The target was a DUF6984 family protein from Acetobacteraceae, possibly a single domain of it: MRIINNYELYFCKILYSAIPMSMDVSGNQFVWVVNQEMGSIRADYCTIYSPVHAVSTCETKDIDETPVVITLLLTKKNKFGELDFWKVNDEPIKNFFYLMENVEGSKNR

Its site consisted of strands and adjoining loops, with charged and hydrophobic side chains exposed. The starting binder was a 126-residue nanobody: EVQLVESGGGVVQPGGSLRLSCAASGFTFSDYIMYWYRQAAGIERELIASIGPFGSIYYVDSVKGRFTISRDNSENTMYLQMNSLRAEDTGLYYCAKDPLGVEYTSGTRRLDLLVWGQGTLVTVSS

Every structure and binding outcome described here was computed, not measured. Numbering runs sequentially along each chain, without an antibody scheme. Each variant was made from the template, meaning the best design so far, and only an improvement replaced it.

The V102->E variant was set against the template, and its predicted binding was indistinguishable. In CDR3, valine had only grazed target V52, H53, A54 and L73, and glutamate grazed V52 alone. So marginal a position probably had little to lose.

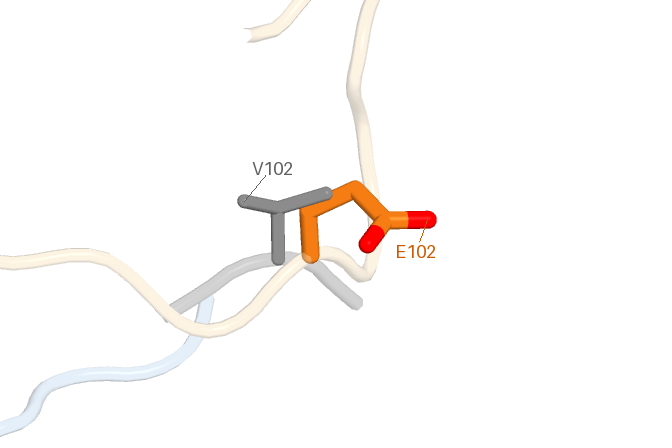
V102->E, with the old side chain gray and the new one orange; target residues, blue in other close-ups, are too distant to be drawn. In every panel, a dashed line is a polar contact in that particular model; some don't hold up in repeat predictions, and the text doesn't count them.

L111->R was evaluated next, and its predicted effect was neutral. This CDR3 leucine had no stable contact, whereas arginine lay against target W86 and formed a salt bridge with D90. Exposed charges give up water to pair, which may have offset the gain.

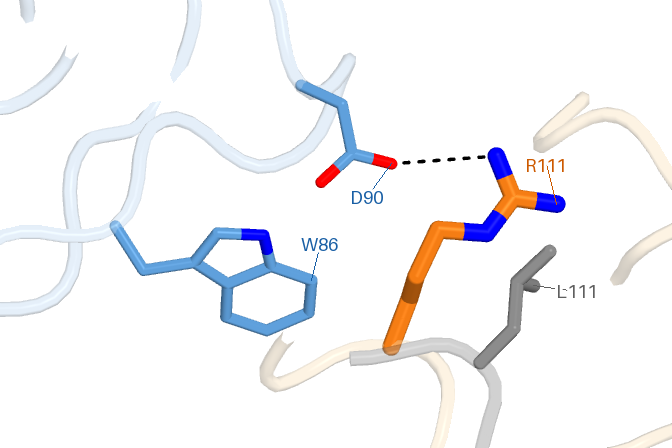
L111->R beside target W86 and D90.

R110->F, compared with the template, was predicted to reduce affinity. The CDR3 arginine had paired with target D84 while resting on W86. Phenylalanine can meet an aromatic ring but cannot form a salt bridge. That loss was a plausible cause, though the variant could not be placed reliably on the target.

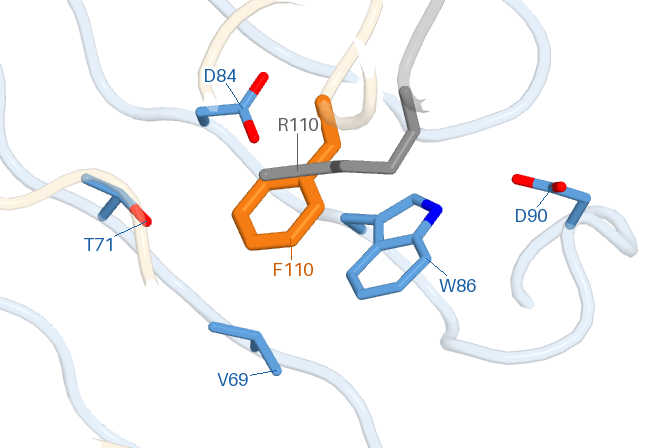
R110->F among target V69, T71, D84, W86 and D90.

Y58->S + R110->Q was likely detrimental to binding. Serine removed the CDR2 ring that had covered target T66, P67, V88 and N89, and glutamine removed the charge facing D84. No trustworthy complex emerged, and the two effects could not be separated here.

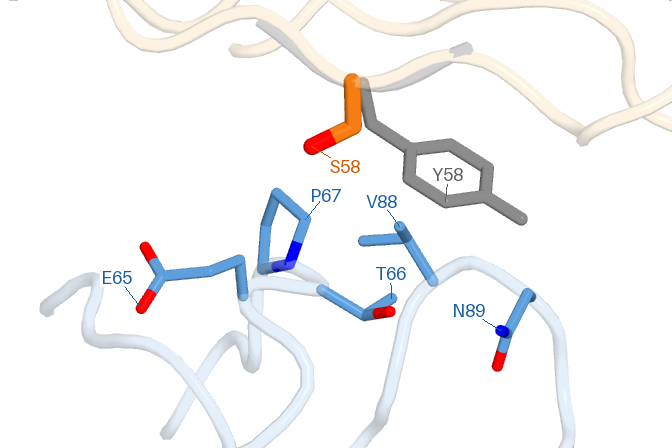
Y58->S, laid onto the earlier design's pose, near target T66, P67, V88 and N89.

Set against the template, G52->E was inferior in predicted binding. This CDR2 glycine had sat just within reach of target E59. The variant's placement was uncertain, but adding a side chain there may have caused crowding, repulsion between the two acids, or both.

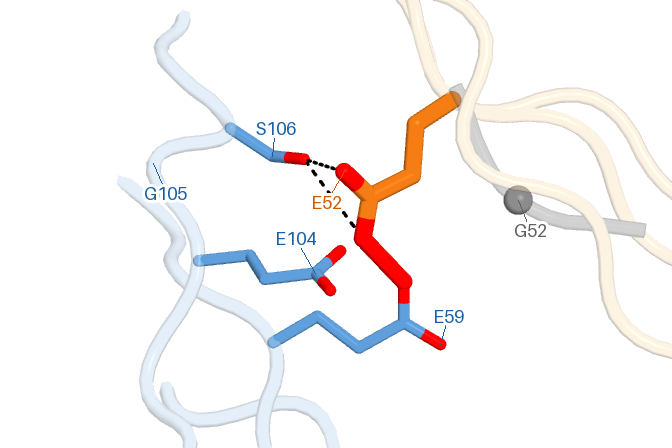
G52->E near target E59, E104, G105 and S106.

For P99->D, the computed verdict was neutral. The CDR3 backbone had hydrogen-bonded to target R109, which aspartate merely brushed despite its opposite charge. Binder I33 also left target V69, but binder L100 settled against R109, perhaps compensating.

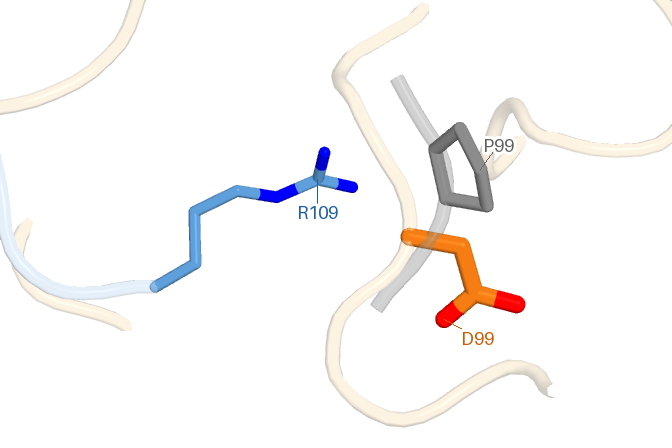
P99->D beside target R109.

V102->W + R110->L was predicted to lower affinity. Within CDR3, tryptophan added bulk at a marginal contact, and leucine offered no charge to target D84. Without a dependable model of the complex, neither substitution could be singled out.

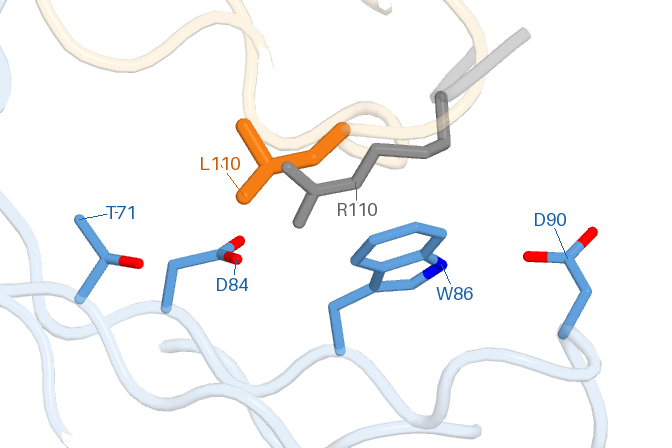
R110->L with target T71, D84, W86 and D90.

R110->Q alone was expected to harm binding, and again no convincing pose was found. Glutamine is polar and can donate hydrogen bonds, but it is shorter than arginine and uncharged. Polarity alone therefore seemed insufficient opposite target D84 and W86.

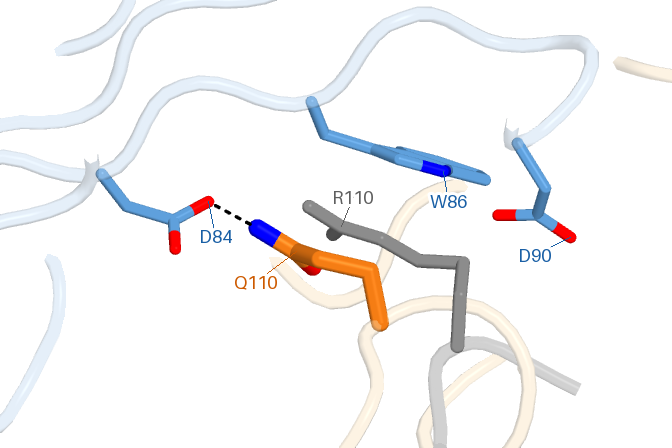
R110->Q with target D84, W86 and D90.

The S106->F + R110->F variant fell below the template in predicted binding. In CDR3, S106 had nestled against target I48, their backbones hydrogen-bonded. The new contacts could not be established, and since R110->F had been unfavorable alone, this said little about position 106.

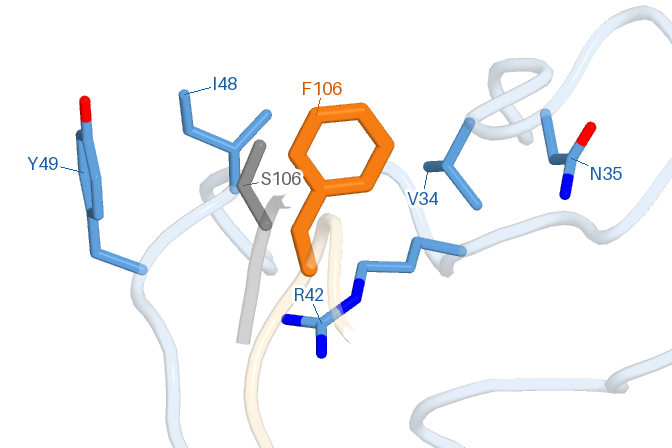
S106->F near target V34, N35, R42, I48 and Y49.

P53->S was evaluated, and the prediction was strongly favorable. The CDR2 proline had only skimmed target E59 and K107, whereas serine hydrogen-bonded to E59 through both backbone and side chain. Proline has neither an amide hydrogen nor a hydroxyl, so supplying these donors to a carboxylate probably explained the gain. Binder S56 switched its hydrogen bond from target E59 to E104, and binder P99 lost its bond to target R109. This variant became the template.

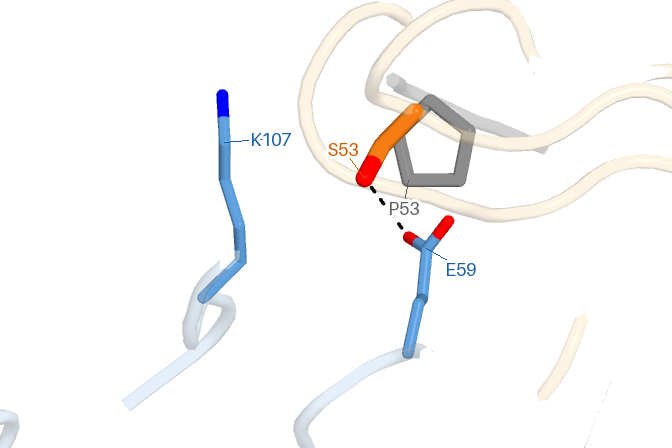
P53->S beside target E59 and K107.

S53->H + S106->W, compared with the new template, was predicted to reduce affinity sharply. Histidine gave up the bonds to target E59 and leaned on K107. Tryptophan kept the backbone bond to target I48 and reached V34 and N35. Losing the E59 bonds was a likely cost, although tryptophan could also have contributed.

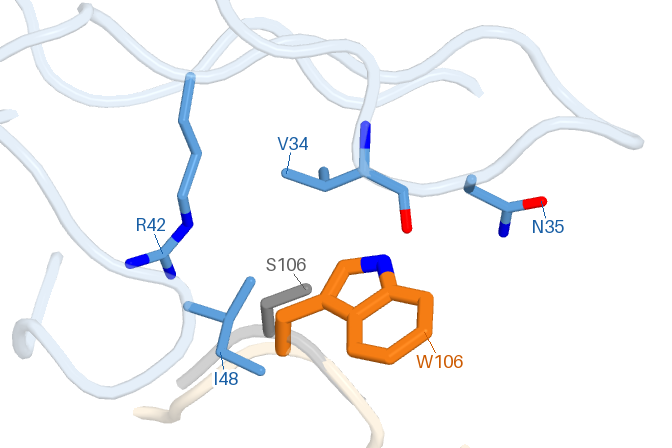
S106->W among target V34, N35, R42 and I48.

Y58->F + R110->W was likely very detrimental to binding. Phenylalanine still covered target T66 and P67 but lost V88 and, lacking a hydroxyl, the hydrogen bond to N89. Tryptophan retained contact with target W86 without the D84 salt bridge. This fitted a need for arginine at 110 without isolating it.

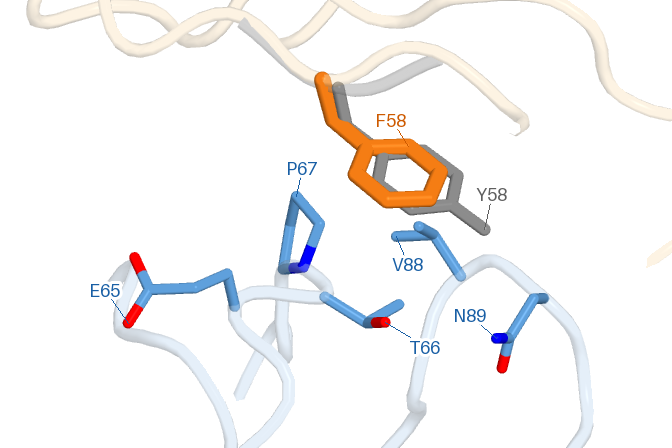
Y58->F with target T66, P67, V88 and N89.

Against the template, I33->F showed inferior modelled binding. This CDR1 isoleucine had rested on target E59 and V69, and phenylalanine added P67, while binder S56 lost its bond to target E104. The larger ring may have nudged CDR2, a reminder that extra contact need not mean better fit.

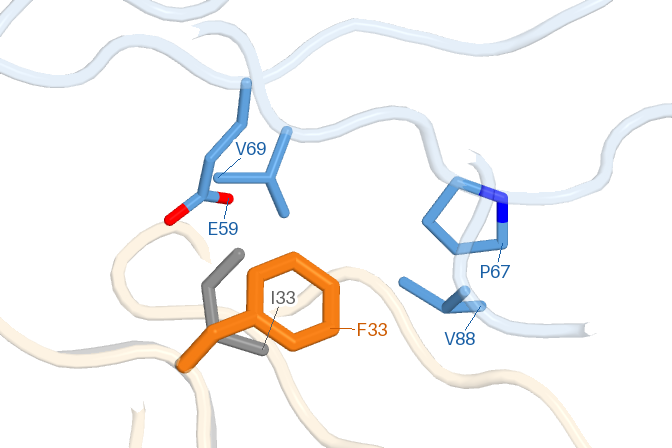
I33->F near target E59, P67, V69 and V88.

The prediction for Y35->S was unfavorable. The CDR1 tyrosine had lain against target W86 and V88, whereas serine made no lasting contact. Binder Y37 gained a hydrogen bond to the V88 backbone, but binder Y58 and Y104 lost theirs to the target. This hydrophobic patch apparently needed a larger side chain over it.

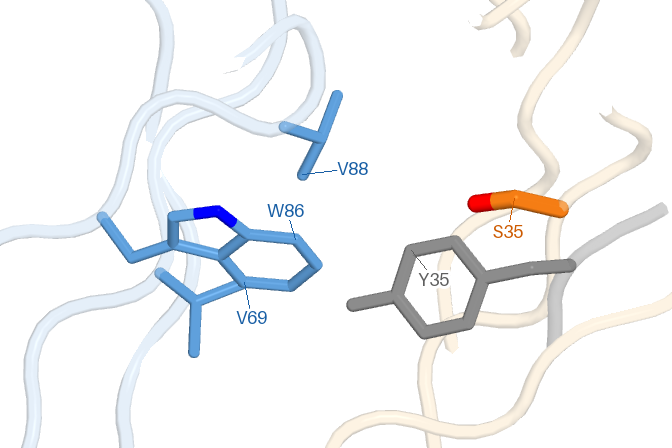
Y35->S with target V69, W86 and V88.

V102->E + L111->R was predicted to enhance affinity, and it became the template, with S53 retained. Glutamate stayed peripheral, while arginine formed a salt bridge with target D90 where leucine had made no firm contact. Binder R110 gained a hydrogen bond to target T71 and binder F54 reached target S106, though binder Y58 lost its bond to N89. Each substitution had been neutral in the starting design, so the benefit may have depended on their pairing or on S53.

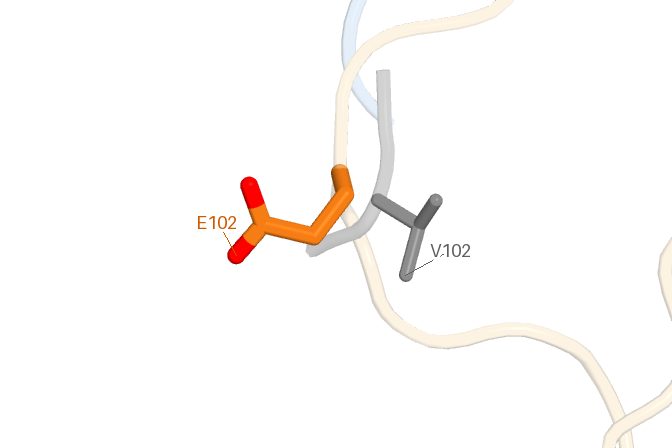
V102->E, with no target residue near enough to be drawn.

I33->K was expected to be highly detrimental to binding. Lysine kept isoleucine's contacts with target E59 and V69 and added a salt bridge to E59. However, binder S53 and F54 both lost hold of that glutamate. The new charge seemed to displace more valuable interactions.

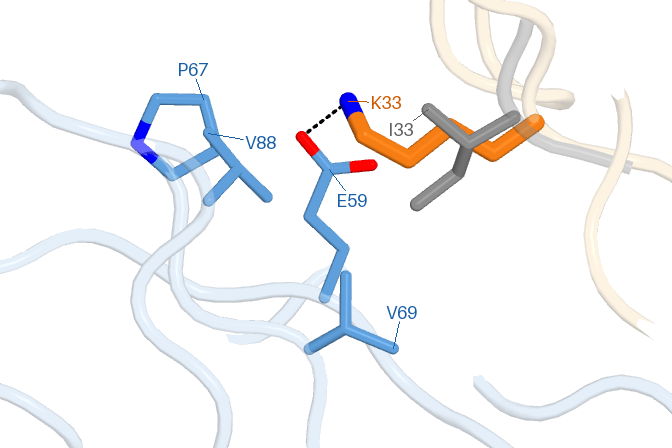
I33->K near target E59, P67, V69 and V88.

The Y32->F + F54->M variant was inferior to the template in computed binding. In CDR1, phenylalanine lost tyrosine's contact with target R109. In CDR2, F54 had spanned target E59 and E104 through K107, but methionine kept only E104. Losing that broad, flat ring plausibly mattered, though neither substitution was tested alone.

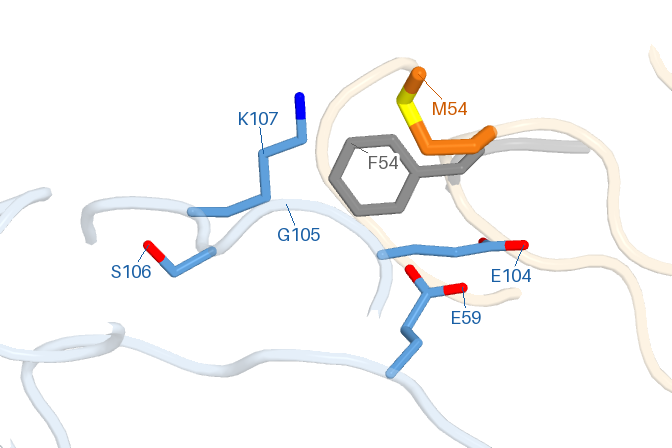
F54->M with target E59, E104, G105, S106 and K107.

Y32->D + S50->R was evaluated, and the predicted effect was neutral, so the template stayed. Aspartate loosened the contact with target R109. In CDR2, where serine had scarcely reached target P67, arginine met P67 and V88 and paired with E59. Gain and loss may have cancelled, or both may have been small.

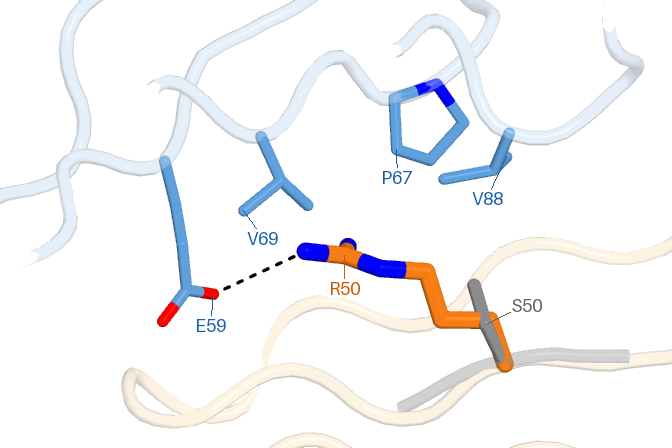
S50->R among target E59, P67, V69 and V88.

The best design thus carried P53->S + V102->E + L111->R. Its predicted binding was far better than that of the start, and its interface was modelled with moderate confidence. Its sequence was: EVQLVESGGGVVQPGGSLRLSCAASGFTFSDYIMYWYRQAAGIERELIASIGSFGSIYYVDSVKGRFTISRDNSENTMYLQMNSLRAEDTGLYYCAKDPLGEEYTSGTRRRDLLVWGQGTLVTVSS

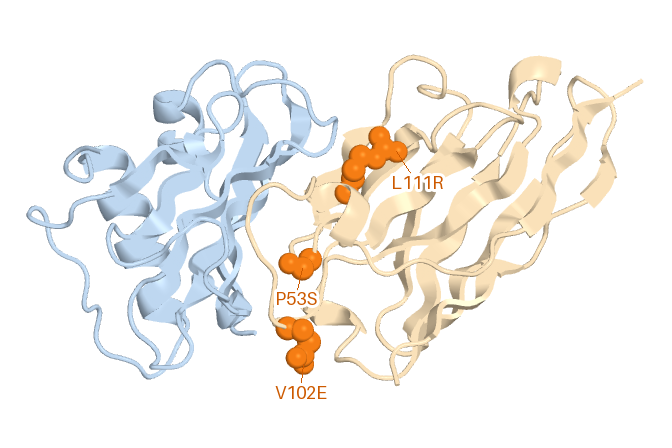
The whole final complex, with the target pale blue, the binder pale orange and side chains that differ from the start as orange spheres.

Overall, the predictions favored serine at binder position 53, small and able to donate hydrogen bonds to target E59, and arginine at 110, long and charged enough to engage target D84, W86 and T71. They preferred isoleucine at 33 against target V69 and tyrosine at 35 over W86 and V88. Binder F54 and Y58 supplied further aromatic packing, although both were changed only alongside other residues. The backbones of binder Y104 and S106 held target V52 and I48, and binder R111, reaching target D90, helped in company with E102.

The predictions disfavored removing the charge at binder position 110, shrinking 35, putting an acid at 52, or placing a ring or a lysine at 33. Around target E59 especially, they favored preserving the CDR2 hydrogen bonds over adding contacts that displaced them.